# A nanobody against a putative pre-16S rRNA nuclease

The target was a putative pre-16S rRNA nuclease from a Planctomycetota bacterium.

Target sequence: MKGRVLAVDYGGRRTGLAVSDPLRIVASPLPPIDSRSLEETVAAVAAVVREREVRVVVVGMPYLPSGLEGEQCARVRLFLSSLREALPEGVAVESLDERFTTREAERLLRPTGRRRRELKEHIDSTAAVVLLRDYLGSGGVD

Starting nanobody, numbered sequentially: QVQLQESGGGLVQAGGSLRLSCAASGNDLGYFDMGWYRQAPGKEREFVAAIGYRGTTAYADSVKGRFTISRDNAKNTVYLQMNSLKPEDTAVYYCASLPRKYWGQGTQVTVSS

A model of the two together, with the target as the first chain:
Amino acid sequence: MKGRVLAVDYGGRRTGLAVSDPLRIVASPLPPIDSRSLEETVAAVAAVVREREVRVVVVGMPYLPSGLEGEQCARVRLFLSSLREALPEGVAVESLDERFTTREAERLLRPTGRRRRELKEHIDSTAAVVLLRDYLGSGGVD
Amino acid sequence: QVQLQESGGGLVQAGGSLRLSCAASGNDLGYFDMGWYRQAPGKEREFVAAIGYRGTTAYADSVKGRFTISRDNAKNTVYLQMNSLKPEDTAVYYCASLPRKYWGQGTQVTVSS
Repeated sequence: MKGRVLAVDYGGRRTGLAVSDPLRIVASPLPPIDSRSLEETVAAVAAVVREREVRVVVVGMPYLPSGLEGEQCARVRLFLSSLREALPEGVAVESLDERFTTREAERLLRPTGRRRRELKEHIDSTAAVVLLRDYLGSGGVD
Repeated sequence: QVQLQESGGGLVQAGGSLRLSCAASGNDLGYFDMGWYRQAPGKEREFVAAIGYRGTTAYADSVKGRFTISRDNAKNTVYLQMNSLKPEDTAVYYCASLPRKYWGQGTQVTVSS
């Protein structure tokens, strides 16, 4: 049985969000979280998980180009730990390597039509959309 | 201004243990998330372990289950207990605040086979 996937791009000035439909076909941006507080960000993500009945949360891991974990990974790892404690047992929390998503995010910044207006309104969530599409393309976890 | 000083490094045989300390002077560490990082010769500095100001901990995959980060706010100190040490753990270990505003000088850990 499928269910919504929420992608989280944590560690920047704002936290980007994207959510799938229950059948995991479409990835849509959500308004970013404008907080630097770990606790506030965890609470806001947990609220989205409850509101949208999310089954899987995927968080981008900003590995260094070498594949090592740098200082940004430290922040994401604390976020992952806190998020796992805040979410119900039935919600999976996973991480996904972000090293190769920058070019894809740039391509998404030039959409046309109604998708362009929606992405422009939530520009800080574009990386989360790319992360979510990458996760869904890899088969995902249910 | 906060100054951080690491101590407790040294030479140890594989399978052994060390406890690193990070003592702060100036401001109270109790309001900061804190982390340990390491840098081996010729390699980039990498994350090892972190502890939130409310006590949540996180670890890099390479050390999970072997290392334990803790804090003693009364002593204004953060610790890294390192068990089951491997030669691959040989590095200079640094303590830092998160986000990284304050940074220690480092302490050498050498694990011989």

All structures and outcomes here were predicted computationally, and none was checked by experiment.

## The CDR1 and CDR2 face

The first design carried p.Asp33Tyr in CDR1, where the aspartate lay against target Leu78. Relative to the parent (the best design so far), the mutation greatly weakened the predicted association. No reliable pose emerged, perhaps because the ring lacked room.

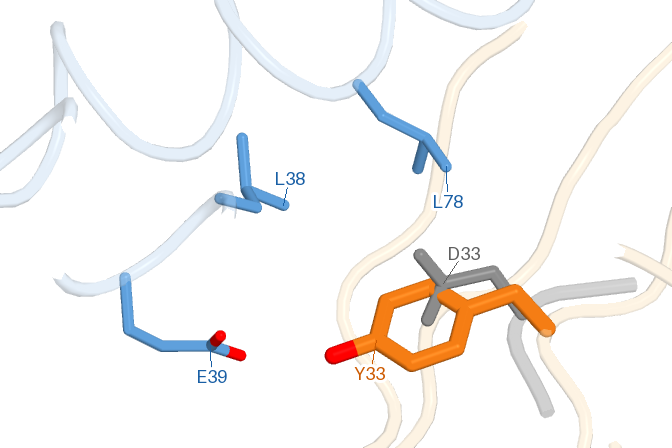
p.Asp33Tyr overlaid on the parent's pose near target Leu38, Glu39 and Leu78, with the old side chain gray, the new one orange and target residues blue. These views use one predicted model apiece and draw its polar contacts as dashes; the text counts only contacts that most of the models share.

In CDR2, p.Gly52Asp replaced a glycine that grazed target Leu78. The binder's modelled hold became far looser. Its placement was uncertain, and a carboxylate may have been unwelcome beside that hydrophobic leucine.

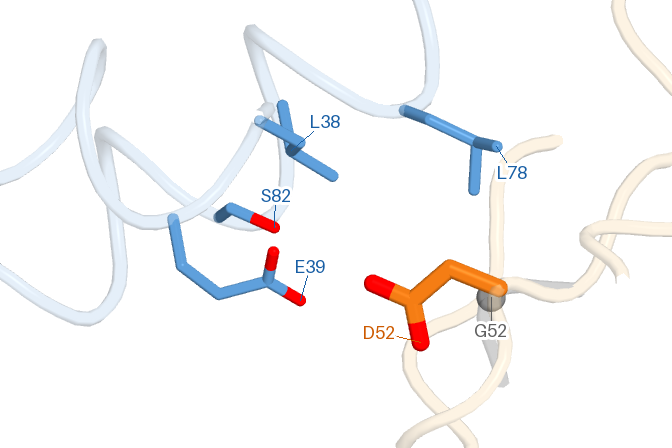
p.Gly52Asp on the parent's pose, with target Leu38, Glu39, Leu78 and Ser82.

Next, p.Ala58Thr and p.Tyr59Pro changed an alanine nestled against target Arg77 and Leu78 and a tyrosine that brushed Arg77. Following these mutations, the binder was predicted to bind far more weakly. It found no convincing pose. Threonine could have crowded the contact, or proline could have distorted the strand.

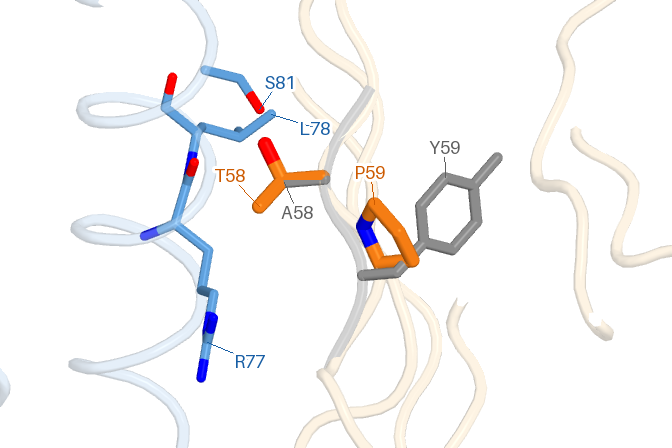
p.Ala58Thr and p.Tyr59Pro on the parent's pose, with target Arg77, Leu78 and Ser81.

## CDR3 and the flanks of CDR2

In CDR3, p.Leu98Val shortened a side chain that rested on target Ala74. The computed consequence for complex formation was a gain, and this design became the parent. Valine lay against target Arg75 instead, suggesting that a compact hydrophobic group fitted this helix comfortably.

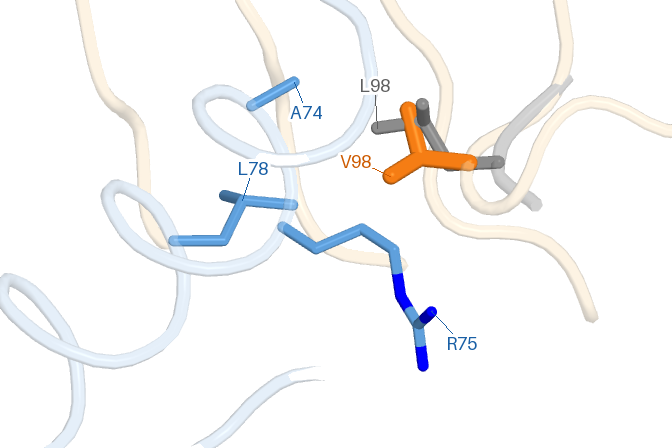
p.Leu98Val with target Ala74, Arg75 and Leu78.

The pair p.Tyr53Phe and p.Arg54Gln altered two CDR2 residues that both leaned on target Glu39. Against the parent, this design ranked far lower for predicted binding. No dependable pose remained to explain why. A hydroxyl and a positive charge had vanished together near an acid, but neither loss could be singled out.

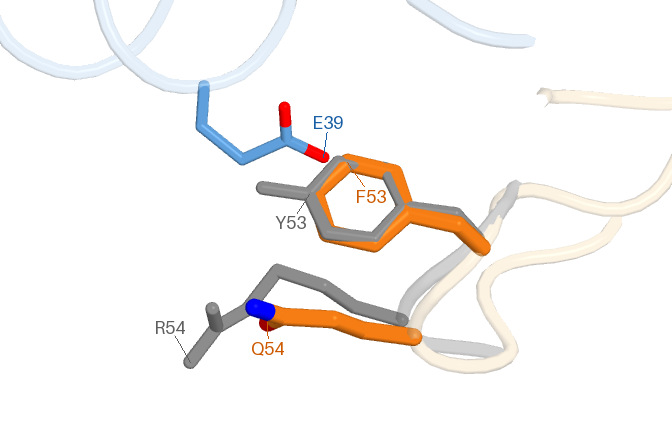
p.Tyr53Phe and p.Arg54Gln on the parent's pose, with target Glu39.

Another design combined p.Ala58Glu, against target Arg77 and Leu78, with p.Arg100Lys, where the arginine made a backbone hydrogen bond to target Glu71. With both made, the binder was expected to bind far worse. The complex was poorly defined. Glutamate may have been too large for the alanine's niche, although the lysine could also have contributed.

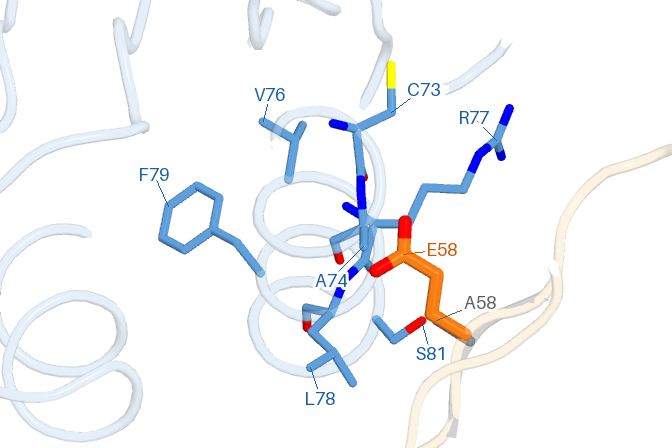
p.Ala58Glu on the parent's pose, with target Ala74, Arg77, Leu78 and Ser81.

Within CDR3, p.Val98Glu and p.Pro99His replaced the valine on target Arg75 and a proline that skimmed target Glu71 and Arg75. Together they sharply weakened the modelled association relative to the parent. The binder could not be placed reliably, possibly because it had lost nonpolar packing, the proline's restraint on the loop, or both.

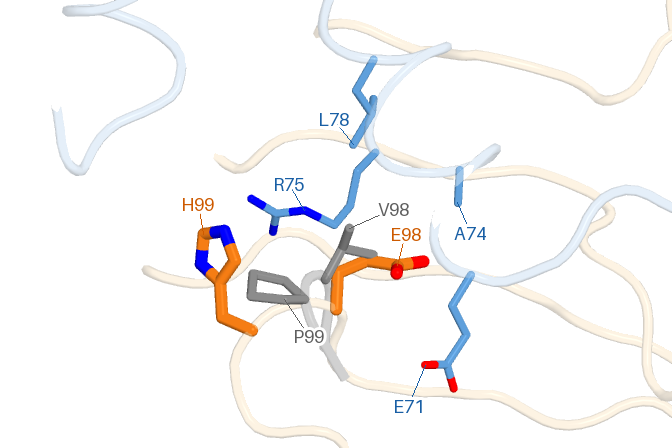
p.Val98Glu and p.Pro99His with target Glu71, Ala74, Arg75 and Leu78.

Then p.Arg100Leu exchanged the arginine whose backbone bonded to target Glu71. The predicted hold became tighter, and the mutation was kept. Leucine settled against Glu71, while binder Asp61 gained a backbone hydrogen bond to target Glu69. Packing along the glutamate apparently served better here than offering it an opposite charge.

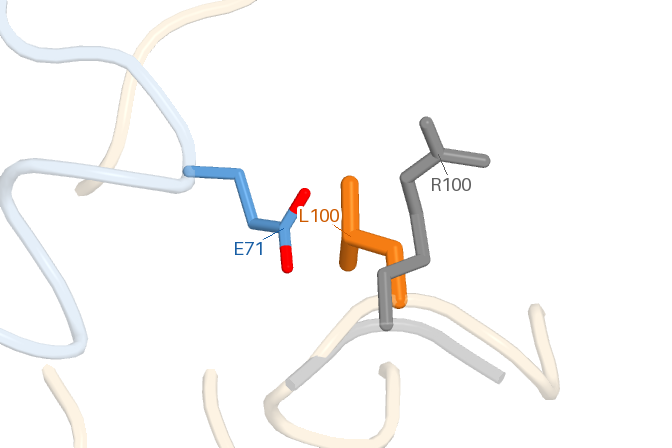
p.Arg100Leu with target Glu71.

The next pair was p.Tyr53Gln and p.Pro99Asp. The tyrosine had touched and hydrogen-bonded to target Glu39, whereas the proline had scarcely reached target Arg75. Afterwards, the binder was predicted to bind more strongly, and both mutations were carried forward. Neither new residue kept a consistent target contact, but in the framework Arg45 gained a salt bridge to target Glu71 and Trp103 came to rest against it. The benefit was probably indirect and could have come from either mutation.

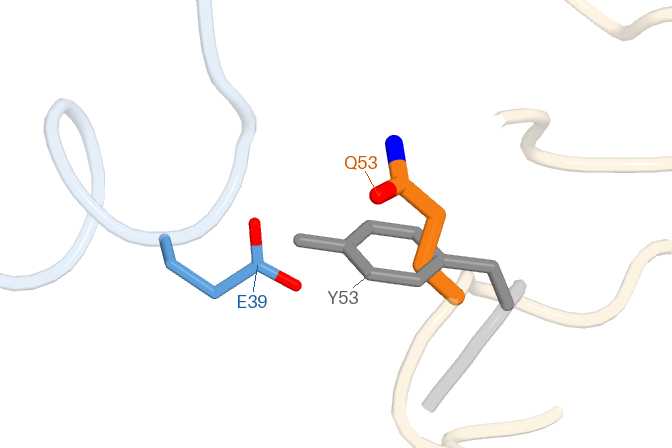
p.Tyr53Gln with target Glu39.

## Around target Leu78, Glu39 and Ser81

One design joined p.Gly52Thr, at the fringe of target Leu78, to p.Val98Leu, reverting the valine that now touched target Ala74 and Arg75. The computed result was little difference in complex formation, so the parent stayed. Thr52 met Leu78 and Leu98 met Arg75. Binder Asp33 traded Leu78 for a salt bridge with Arg75, while binder Tyr37 and Thr56 lost contact with target Ala74 and Ser81, respectively. Gains and losses may have cancelled.

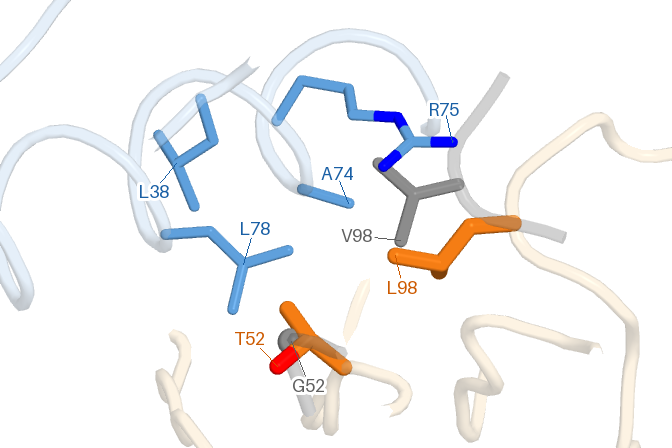
p.Gly52Thr and p.Val98Leu with target Leu38, Ala74, Arg75 and Leu78.

At the start of CDR2, p.Ala50Phe enlarged a residue in only glancing contact with target Ala74 and Leu78. Compared with the parent, it ranked far lower for predicted binding. No trustworthy pose formed, suggesting that the space over the alanine could not take a ring.

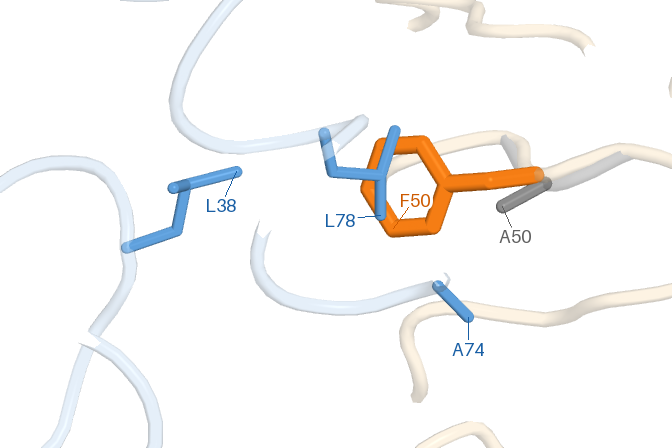
p.Ala50Phe on the parent's pose, with target Leu38, Ala74 and Leu78.

Next door, p.Ile51Phe replaced an isoleucine that just reached target Leu78. With this change, the binder was expected to bind about equally well, and the parent was retained. Phenylalanine made equally little contact, so this side chain probably pointed away from the interface.

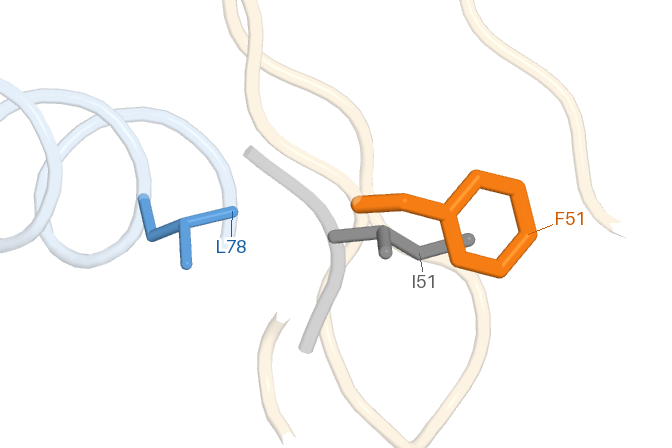
p.Ile51Phe with target Leu78.

The mutation p.Arg54Tyr removed the arginine lying against target Glu39. It left the predicted association essentially unaltered and was not adopted. Tyrosine preserved that contact, and binder Val98 picked up target Leu78. A positive charge at position 54 thus seemed dispensable in this parent.

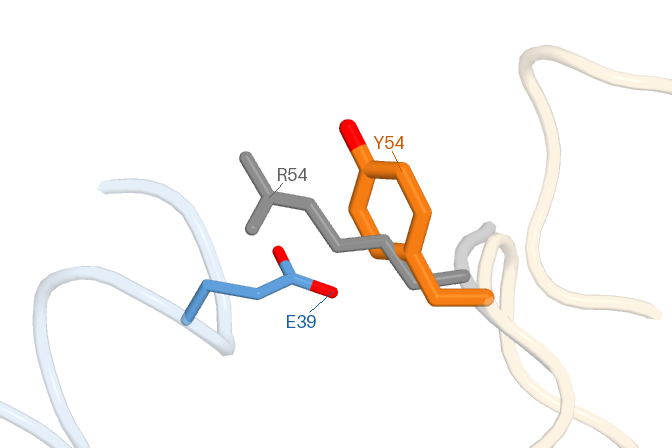
p.Arg54Tyr with target Glu39.

Farther along, p.Thr57Asn changed a residue whose backbone hydrogen-bonded to target Ser81. The modelled hold was neither appreciably tighter nor looser, and threonine stayed. Asparagine made the same bond, as one might expect of a main-chain interaction.

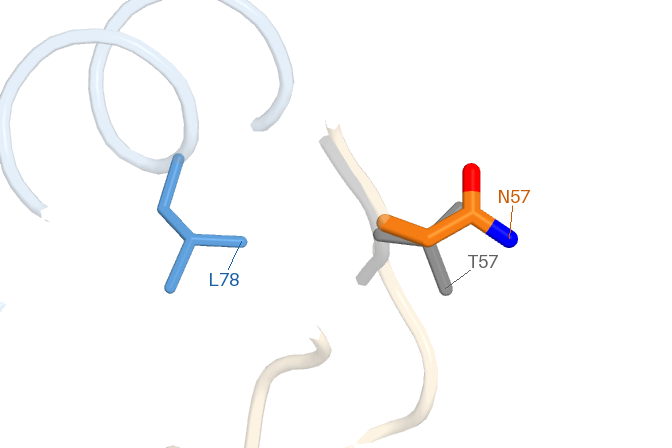
p.Thr57Asn with target Leu78.

## CDR3 and the CDR2 strand

Back in CDR3, p.Leu100Phe put a ring in place of the leucine on target Glu71. Following this mutation, the binder was predicted to bind far more weakly. Phenylalanine reached target Gly70 and Glu71, but the pose moved. Binder Tyr37 lost its packing against target Glu71 and Ala74, and binder Glu44 came off target Leu64. Accommodating the ring seemed to cost the framework its seat.

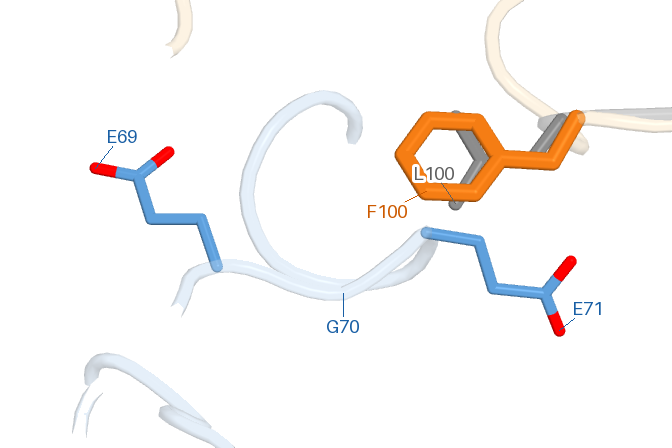
p.Leu100Phe with target Glu69, Gly70 and Glu71, the parent overlaid on the new pose.

In CDR2, p.Ile51Asn and p.Gly52Tyr changed two residues that only brushed target Leu78. The computed consequence for complex formation was a large loss. There was no well-defined pose. Asparagine may have disturbed the nanobody's hydrophobic core, or tyrosine may have been too bulky.

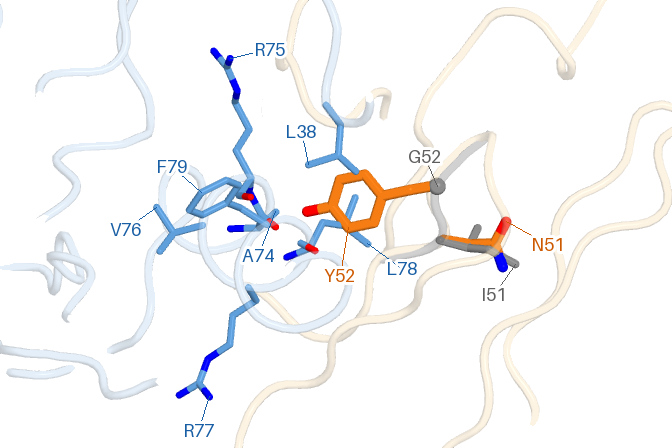
p.Ile51Asn and p.Gly52Tyr on the parent's pose, with target Leu38 and Ala74 through Phe79.

With p.Val98Tyr, an aromatic residue replaced the valine on target Ala74 and Arg75. Set against the parent, this design ranked far lower for predicted binding. Yet tyrosine touched both residues, hydrogen-bonded to their backbones and reached target Leu78. These contacts did not explain the loss, though fitting the ring may have strained the loop.

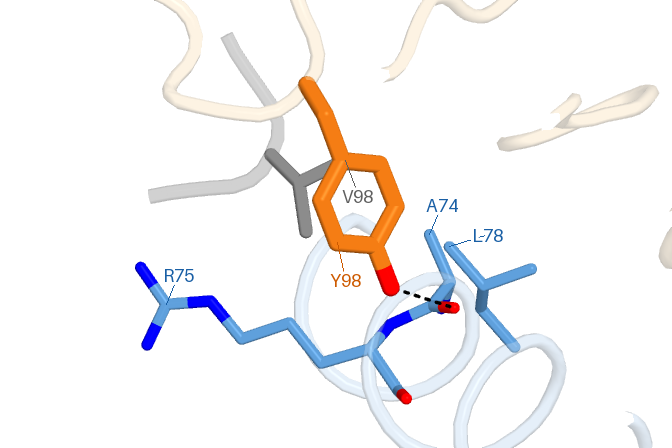
p.Val98Tyr with target Ala74, Arg75 and Leu78.

The mutation p.Gly52Leu added a hydrophobic side chain where glycine had grazed target Leu78. With it, the binder was expected to bind about as well as the parent, which was kept. Leucine lay against target Leu38 and Leu78. Binder Arg54 left target Glu39 for a salt bridge with target Glu85, binder Val98 swapped target Ala74 for Leu78, and binder Asp33 lost Leu78. The contacts appeared to be redistributed without net benefit.

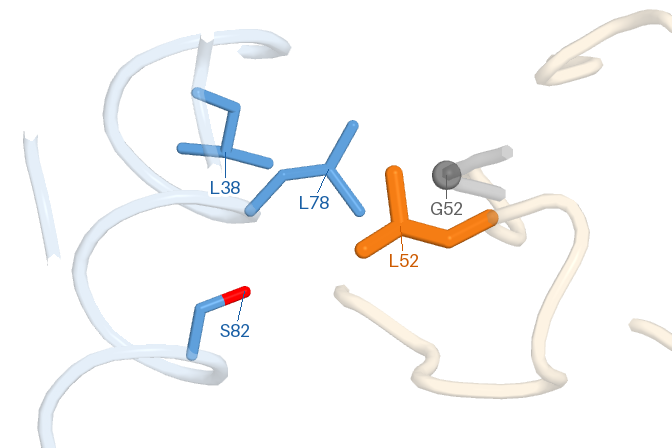
p.Gly52Leu with target Leu38, Leu78 and Ser82.

## The whole interface

The best design carried p.Tyr53Gln, p.Leu98Val, p.Pro99Asp and p.Arg100Leu. It ranked far above the start for predicted binding, and its interface was modelled with confidence.

Final sequence: QVQLQESGGGLVQAGGSLRLSCAASGNDLGYFDMGWYRQAPGKEREFVAAIGQRGTTAYADSVKGRFTISRDNAKNTVYLQMNSLKPEDTAVYYCASVDLKYWGQGTQVTVSS

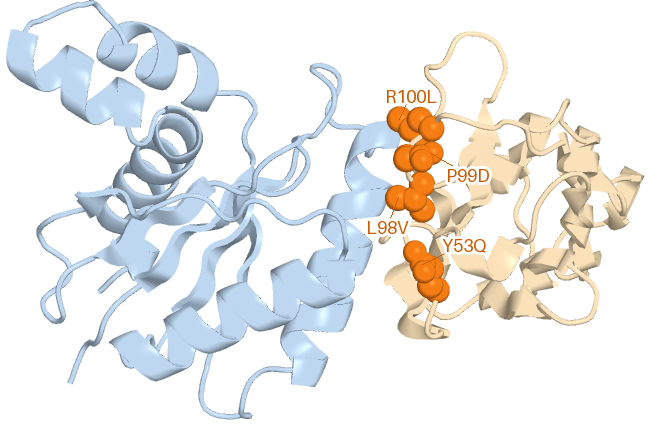
The final complex, with the target pale blue, the binder pale orange and side chains that differ from the start as orange spheres.

The predictions favored a binder that laid its framework against the target's Leu64 to Gly70 loop and the helix after it. Binder Glu44 hydrogen-bonded to target Ser66, Phe47 paired backbones with target Glu69, and Asp61 formed a salt bridge with target Arg77. Binder Tyr37, Arg45 and Trp103 gathered around target Glu71. None of these framework residues was mutated, so their importance was inferred from contacts alone. CDR2 continued along the helix, with Thr56 bonding to target Glu85 and the backbone of residue 57 to target Ser81.

In CDR3, the predictions favored modest aliphatic side chains: valine at 98 against target Ala74 and Arg75, and leucine at 100 against target Glu71. Near target Leu78 they favored keeping binder Asp33, the small Ala50 and probably Ala58, which was changed only in pairs. There was latitude for phenylalanine at 51, leucine at 52, tyrosine at 54 and asparagine at 57. They disfavored aspartate at 52 and the aromatic rings tried at 33, 50, 98 and 100, even where a ring made extra contacts of its own.